# Swapping residues in a nanobody against an HTH iclR-type domain-containing protein

The target, an HTH iclR-type domain-containing protein: MRDILRSVLLSTARSGRTLTYAELAKQLALQPPHTIHRAGLLLEDLMRDQEAKAEPQLASFVVSRARAGLPTPGFFMLMRELGLYDGPDMGTEARELVEDERARCAQWI

The starting nanobody, numbered sequentially along its chain: EVQLLESGGGLVQPGGSLRLSCAASGFRFRFVSMSWVRQAPGKGPEWVSGIRAGGGNTYYADSVKGRFTISRDNSKNTLYLQMNSLRAEDTAVYYCAKLKYGGGEVQIDYRGQGTLVTVSS

Structure prediction before any mutation:
């Protein structure tokens, strides 16, 4: 599952687009119930793996439309836990972090 | 790798001043809060001061309020501590610290080697 998730997000990053959590769950072919929540858990697993490998966060390409195209609060909470970001989960600072992370991914792939 | 390099410590008389610097590398300094922690001989570490990532909010231990000022220059990846009206009880090794926050706890993620401040007649 981690390899499939990584492949989906690499393809997304190469295209310069983003995915919603619902779209990600669909591309991963997750079966009910709680597919969006489970996609979030898989993203958190990937985030920890990428940090351990000193890689930029592909999860920055997965967004919530309700949050003006930012990742969920859970993304920012984990970034804080990992020591990578401890600012707010919305507003200018959050957007700058996400854009910087996506740029790092683009340079890395 | 994360590196934190403190400097500016030394011997100073009571009532004197020192400015500590901390050069940071190996992480995106502008996105994380930073702190100064000190450890006096034979004592445990004591949190002294903190500054948020955006540089707007600063925090101080009661023991240093009004005497110490924390600041940062994100363009130079540098953290500062201006220490005025120094007292003998401020004698300690001062560490620049990158903290992490998880599960309602604050922990030291990384710290430097420290710089010694001695306040003595």
């Amino acid at each position: 599952m981690r390899d499939i998730l990584r492949s989906v997000l690499l393809s997304t990053a190469r295209s310069g687009r983003t995915l919603t959590y619902a779209e990600l769950a669909k591309q991963l072919a997750l079966q009910p119930p709680h597919t969006i929540h489970r996609a979030g858990l898989l993203l958190e697993d990937l985030m920890r793996d990428q940090e351990a490998k000193a890689e930029p966060q592909l999860a920055s390409f997965v967004v919530s439309r309700a949050r003006a195209g930012l990742p969920t609060p859970g993304f920012f909470m984990l970034m804080r836990e990992l020591g990578l970001y401890d600012g707010p989960d919305m507003g200018t600072e959050a957007r700058e972090l996400v854009e910087d992370e996506r740029a790092r991914c683009a340079q890395w792939i | 790798e994360v590196q934190l390099l403190e400097s500016g410590g030394g011997l100073v008389q009571p009532g004197g001043s020192l400015r500590l610097s901390c050069a940071a590398s190996g992480f995106r300094f502008r996105f994380v809060s930073m702190s100064w922690v000190r450890q006096a001989p034979g004592k445990g570490p004591e949190w002294v001061s903190g500054i948020r990532a955006g540089g707007g909010n600063t925090y101080y231990a009661d023991s240093v309020k009004g005497r110490f000022t924390i600041s940062r220059d994100n363009s130079k990846n540098t953290l500062y501590l201006q220490m005025n009206s120094l007292r003998a009880e401020d004698t300690a090794v001062y560490y620049c610290a990158k903290l992490k926050y998880g599960g309602g706890e604050v922990q030291i993620d990384y710290r430097g080697q420290g710089t010694l401040v001695t306040v003595s007649s």

All structures and binding effects here were computed rather than measured, and may be mistaken.

## Candidate 1: R28T

Arg28, in the binder's CDR1 loop, formed salt bridges with target Asp100 and Glu101 while resting against the like-charged Arg104. For R28T, predicted binding was much lower. The candidate had no reliable placement, suggesting that the starting design depended on those bridges. The start remained the incumbent.

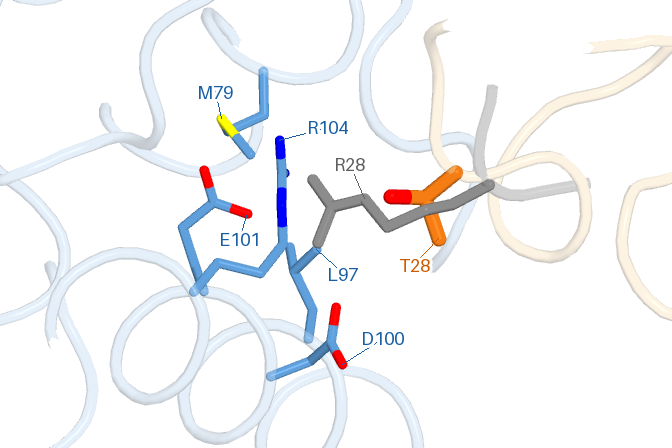
R28T near target Asp100, Glu101 and Arg104, with the old side chain gray, the new one orange and target residues blue. Only one of the repeated predictions is pictured each time, with dashes for its possible hydrogen bonds; some don't hold up in repeat predictions, and the text doesn't count them.

## Candidate 2: R28T and Y101R

The same Arg28 swap came with one in CDR3, where Tyr101 had leaned on target Arg80. Together they made what was likely a far better binder, and it became the incumbent.

Thr28 only grazed target Asp100 and Arg104, but Arg101 made backbone hydrogen bonds with target Arg80 and Glu81 and lay against Asp86, forming a salt bridge. Binder Arg52 also gained a bridge to Asp86, while binder Ser33 traded its backbone hydrogen bond to that residue for close packing. Since R28T alone had fared badly, the gain traced to Y101R, probably because extra positive charge near Asp86 helped anchor this version of the binder.

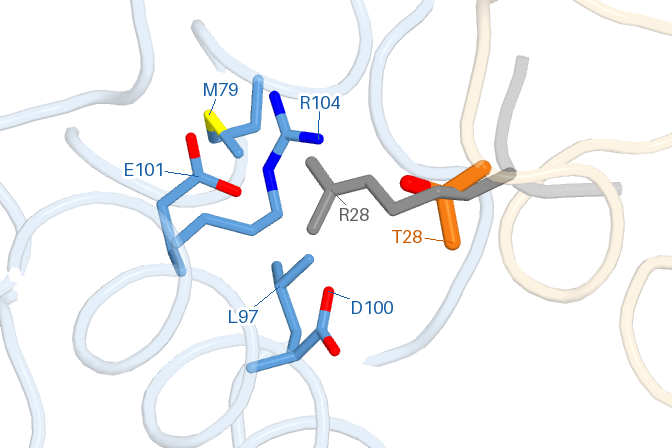
R28T beside target Asp100, Glu101 and Arg104.

## Candidate 3: G102I

Gly102 in CDR3 only brushed target Glu81. With G102I, predicted affinity rose. Isoleucine settled against Glu81, plausibly covering the nonpolar stretch of its side chain as glycine could not. The new incumbent carried R28T, Y101R and G102I.

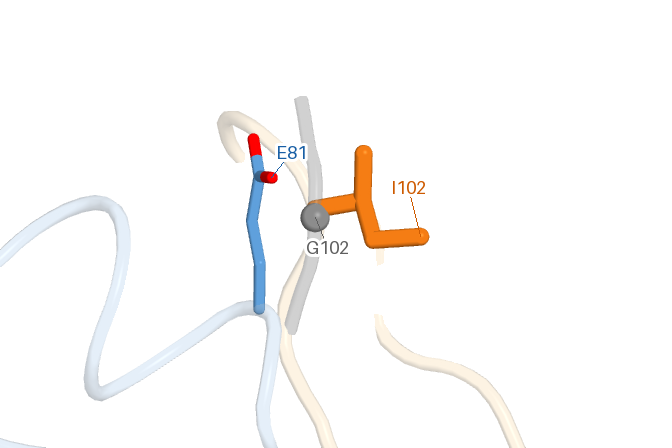
G102I beside target Glu81.

## Candidate 4: F31L and R52K

Binder Phe31 nestled among target Tyr85, Glu96, Leu97 and Asp100 and shared a backbone hydrogen bond with Asp86, the salt-bridge partner of CDR2's Arg52. For F31L with R52K, computed binding was far weaker. No dependable pose emerged. Leucine may have lacked the ring's breadth, or lysine the arginine's geometry.

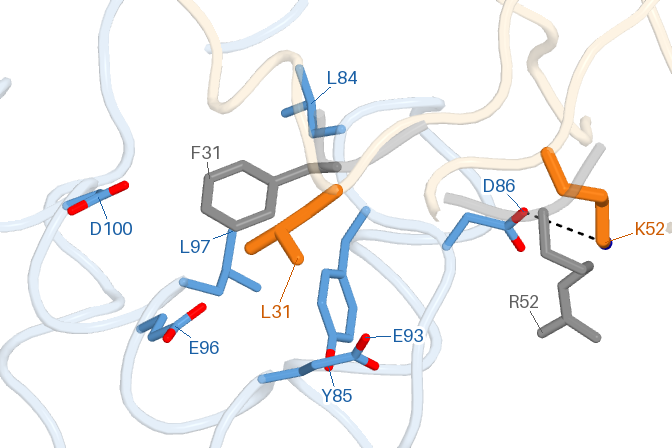
F31L and R52K with target Tyr85, Asp86, Glu96, Leu97 and Asp100.

## Candidate 5: V32Q and S33Y

In CDR1, Val32 skimmed the target's Gly83, Leu84 and Tyr85, while Ser33 hydrogen-bonded to Asp86. V32Q and S33Y likely made a much poorer binder than the incumbent, with no settled position. Both side chains grew, so either could have crowded this target loop.

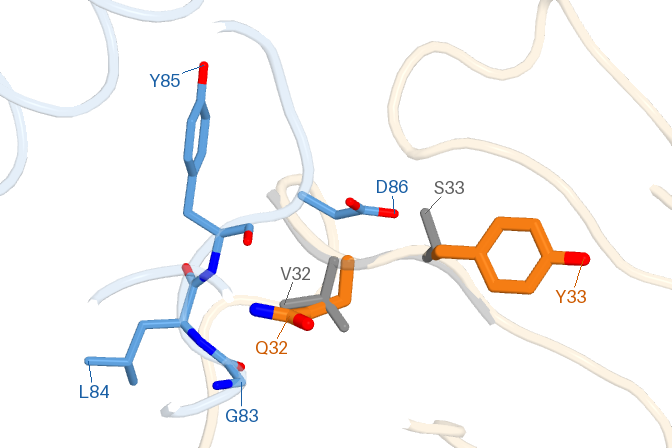
V32Q and S33Y laid onto the earlier design's pose, beside target Gly83 through Asp86.

## Candidate 6: K100Y

The binder's Lys100 made only light contact with target Arg80, Glu81 and Gly83. After K100Y, modelled affinity fell sharply, and the pose was uncertain. Such faint contacts did not explain the loss, though a positive charge may have suited the acidic surroundings.

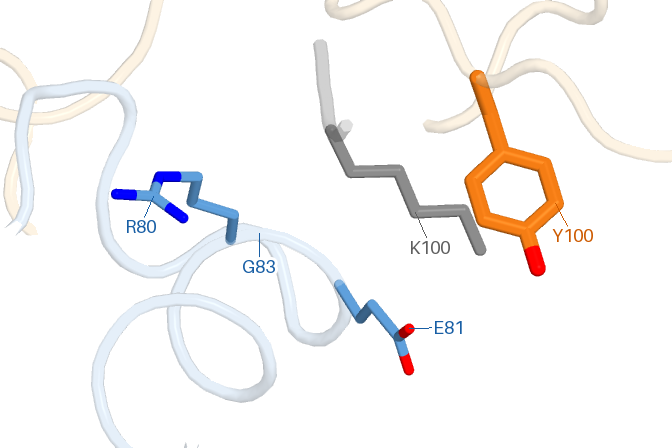
K100Y overlaid on the earlier design's pose, near target Arg80, Glu81 and Gly83.

## Candidate 7: R30E and F31L

Binder Arg30 formed a salt bridge with target Asp100, part of the patch under binder Phe31. For R30E with F31L, expected binding was much lower, without a trustworthy pose. Glutamate might have repelled Asp100, but F31L had also featured in an earlier loss, so neither swap could be singled out.

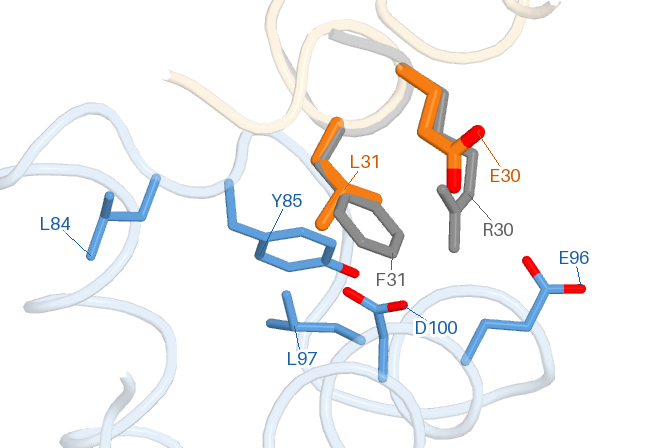
R30E and F31L on the earlier design's pose, with target Tyr85, Glu96, Leu97 and Asp100.

## Candidate 8: A53G and R101Y

Ala53 in CDR2 rested against target Asp86, with which binder Arg101 formed a salt bridge. A53G and R101Y gave a binder likely on par with the incumbent, which stayed.

Tyr101 lost the bridge but lay against Asp86 and kept the backbone bonds to target Arg80 and Glu81. Binder Gly53, Ser33 and Arg52 gained backbone-mediated hydrogen bonds with Asp86, and binder Val32 settled against target Leu84. These contacts may have offset the missing charge.

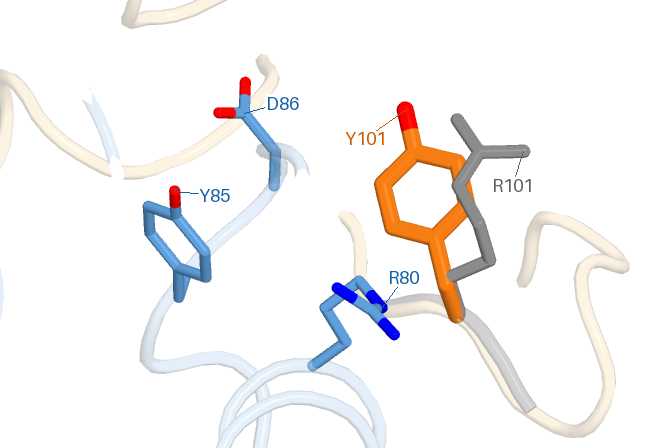
R101Y with target Arg80, Tyr85 and Asp86.

## Candidate 9: K100G and I102R

Binder Lys100 grazed target Arg80, Glu81 and Gly83, and binder Ile102 pressed against Glu81. With K100G and I102R, predicted affinity dropped steeply. The complex could not be placed reliably. Glycine may have loosened CDR3, or arginine may have been a poor substitute for isoleucine's nonpolar contact.

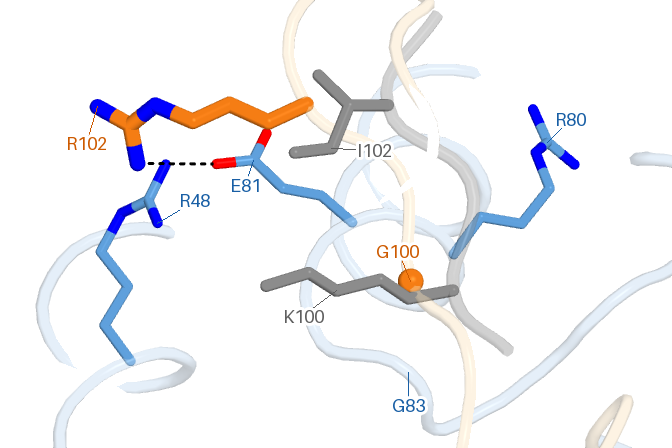
K100G and I102R near target Arg48, Arg80, Glu81 and Gly83.

## Candidate 10: D109L

Asp109 in CDR3 just reached target Leu82 and Gly83. For D109L, modelled binding was far lower, and no clear pose remained. The contacts offered little explanation; perhaps aspartate supported the shape of CDR3 itself.

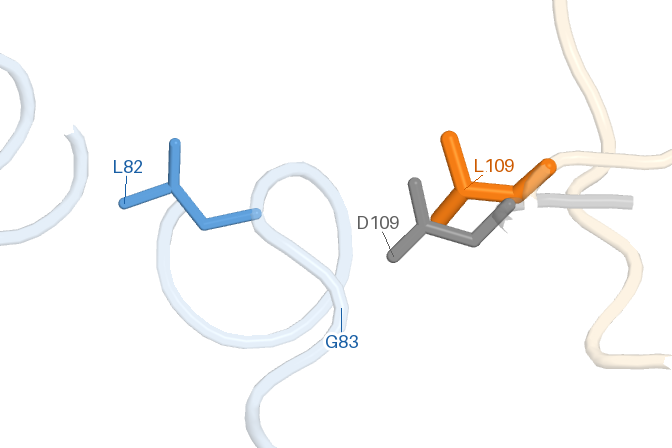
D109L laid onto the earlier design's pose, beside target Leu82 and Gly83.

## Candidate 11: R101Y and D109H

Binder Arg101 paired with target Asp86, while binder Asp109 skirted target Leu82 and Gly83. R101Y and D109H likely produced a much poorer binder, of uncertain placement. The D109L result cast suspicion on losing aspartate, but tyrosine also returned here without Gly53, so either swap could have contributed.

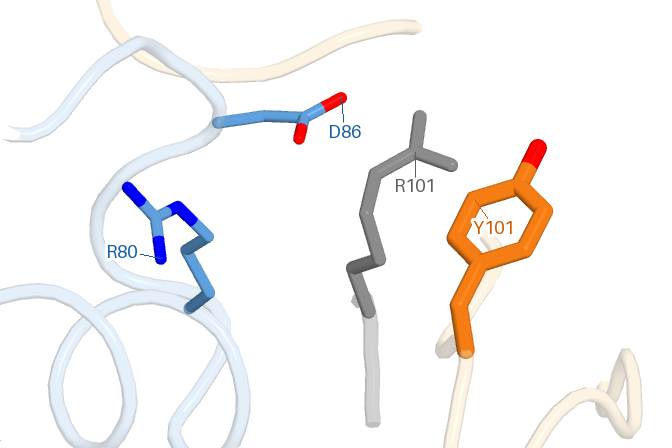
R101Y overlaid on the earlier design's pose, with target Arg80 and Asp86.

## Candidate 12: S33I and K98A

Binder Ser33 hydrogen-bonded to target Asp86, and CDR3's Lys98 to the backbone of target Gly83. Once S33I and K98A were made, computed affinity fell heavily, leaving no credible pose. Neither new side chain could form hydrogen bonds, a plausible cause at either position.

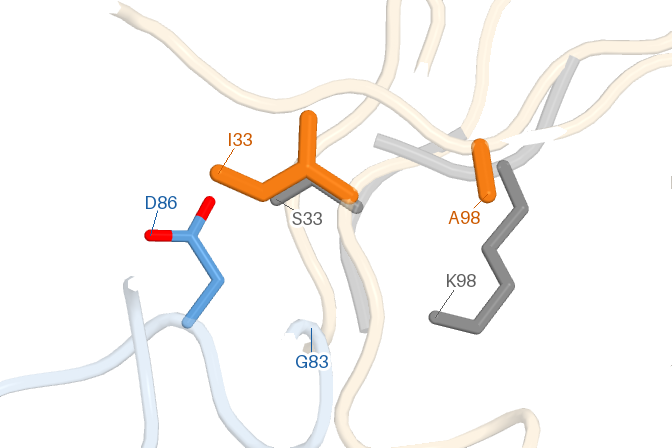
S33I and K98A on the earlier design's pose, near target Gly83 and Asp86.

## Candidate 13: V32L

Binder Val32 lightly met target Gly83, Leu84 and Tyr85. For V32L alone, predicted binding was much lower. The pose was unresolved, but the result suggested little room for a longer side chain, consistent with the earlier candidate containing Gln32.

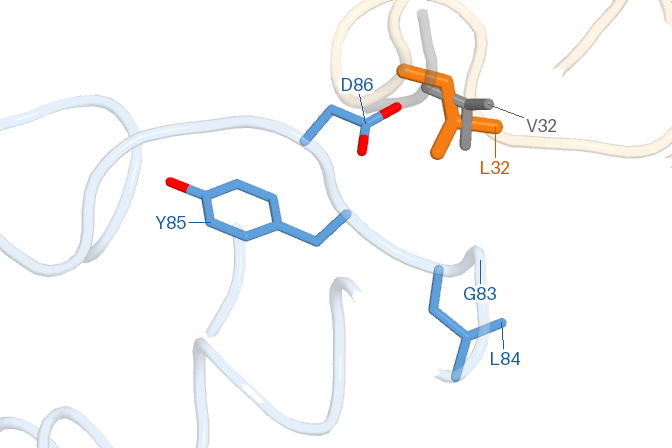
V32L beside target Gly83 through Asp86.

## Candidate 14: T28P and K100E

The binder's Thr28 brushed target Asp100, and its Lys100 brushed target Arg80, Glu81 and Gly83. T28P with K100E was likely a far poorer binder than the incumbent and had no reliable pose. Proline could have distorted CDR1, or the new glutamate could have repelled target Glu81.

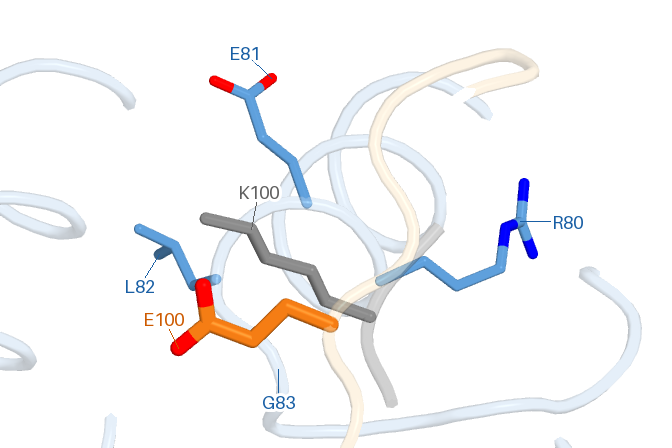
K100E near target Arg80 through Gly83.

## Candidate 15: V32L and D109E

Binder Val32 and Asp109 both made glancing contact along the target stretch from Leu82 to Tyr85. With V32L and D109E, expected affinity plunged, and placement was doubtful. V32L had caused a large loss alone, so the effect of D109E remained unknown.

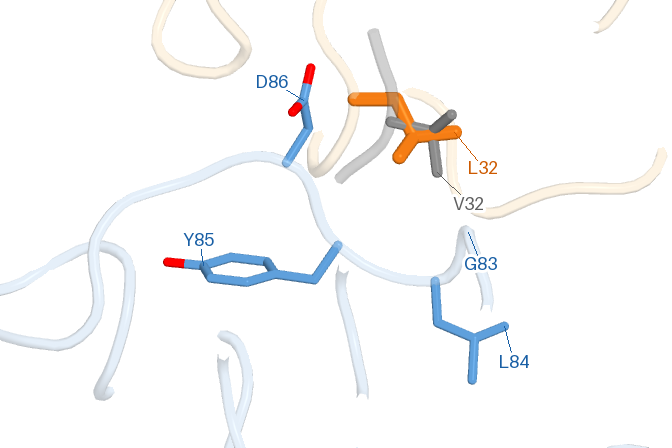
V32L with target Gly83, Leu84, Tyr85 and Asp86.

## Candidate 16: A53K and R101Y

Binder Ala53 and Arg101 both engaged target Asp86. For A53K with R101Y, computed binding was far lower, with no convincing pose. This candidate differed from candidate 8 only in having lysine rather than glycine at position 53, suggesting that small size mattered more there than a complementary charge.

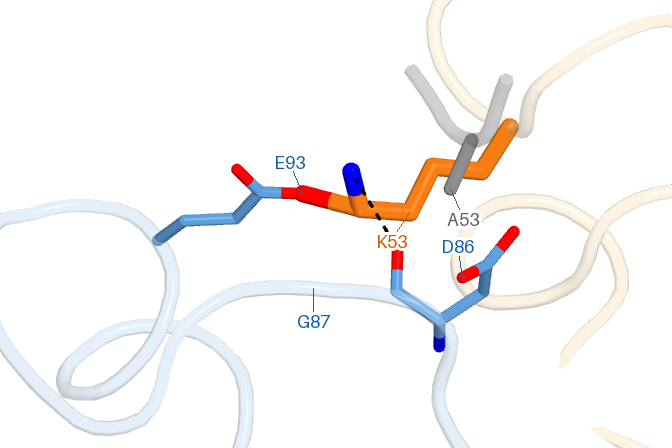
A53K near target Asp86, Gly87 and Glu93.

## Candidate 17: F31T and R52H

Binder Phe31 covered target Tyr85, Glu96, Leu97 and Asp100, while binder Arg52 bridged to target Asp86. F31T and R52H likely made a much weaker binder, whose position was unclear. Threonine offered less surface and histidine is usually uncharged, so either contact may have been lost.

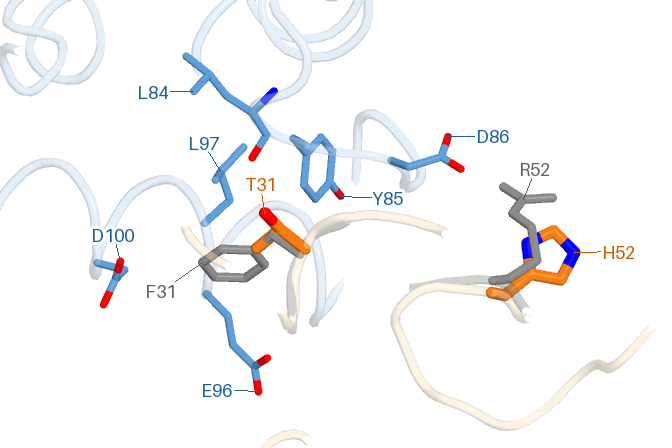
F31T and R52H laid onto the earlier design's pose, with target Tyr85, Asp86, Glu96, Leu97 and Asp100.

## What this target wants from a binder

The best design overall was candidate 3, carrying R28T, Y101R and G102I. It was predicted to bind far better than the start, with moderate confidence in the modelled interface.

Its sequence: EVQLLESGGGLVQPGGSLRLSCAASGFTFRFVSMSWVRQAPGKGPEWVSGIRAGGGNTYYADSVKGRFTISRDNSKNTLYLQMNSLRAEDTAVYYCAKLKRIGGEVQIDYRGQGTLVTVSS

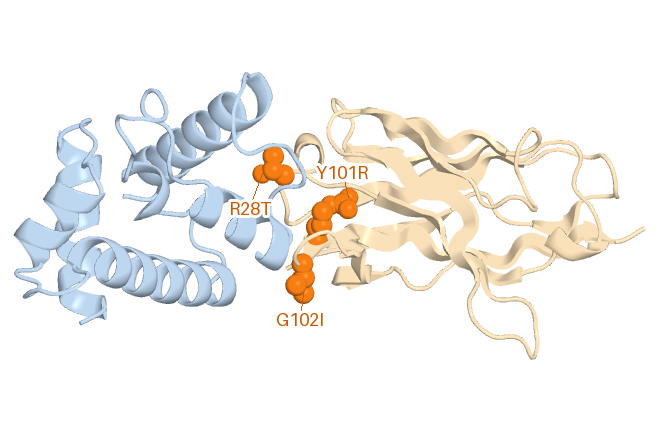
The whole final complex, with the target pale blue, the binder pale orange and side chains that differ from the start as orange spheres.

The predictions favored a binder that surrounded the target's loop residue Asp86, with arginines at binder positions 52 and 101, a small hydrogen-bonding serine at 33 and a small residue at 53. Tyrosine at 101 kept pace only in the candidate that also had Gly53.

On one side of that loop, the favored design set aromatic Phe31 against target Tyr85 and the helix bearing Glu96, Leu97 and Asp100, with binder Arg30 pairing with Asp100. On the other, binder Lys98 bonded to the backbone of target Gly83, the backbone of binder residue 101 met target Arg80 and Glu81, and the binder's nonpolar Ile102 rested on Glu81.

The predictions argued against lengthening binder Val32 or replacing its Lys100 or Asp109 with bulky uncharged residues, however light their contacts looked. They also disfavored removing Arg28 without added support elsewhere. Shrinking Phe31 or enlarging Ser33 or Ala53 looked risky too, although that evidence came from paired swaps.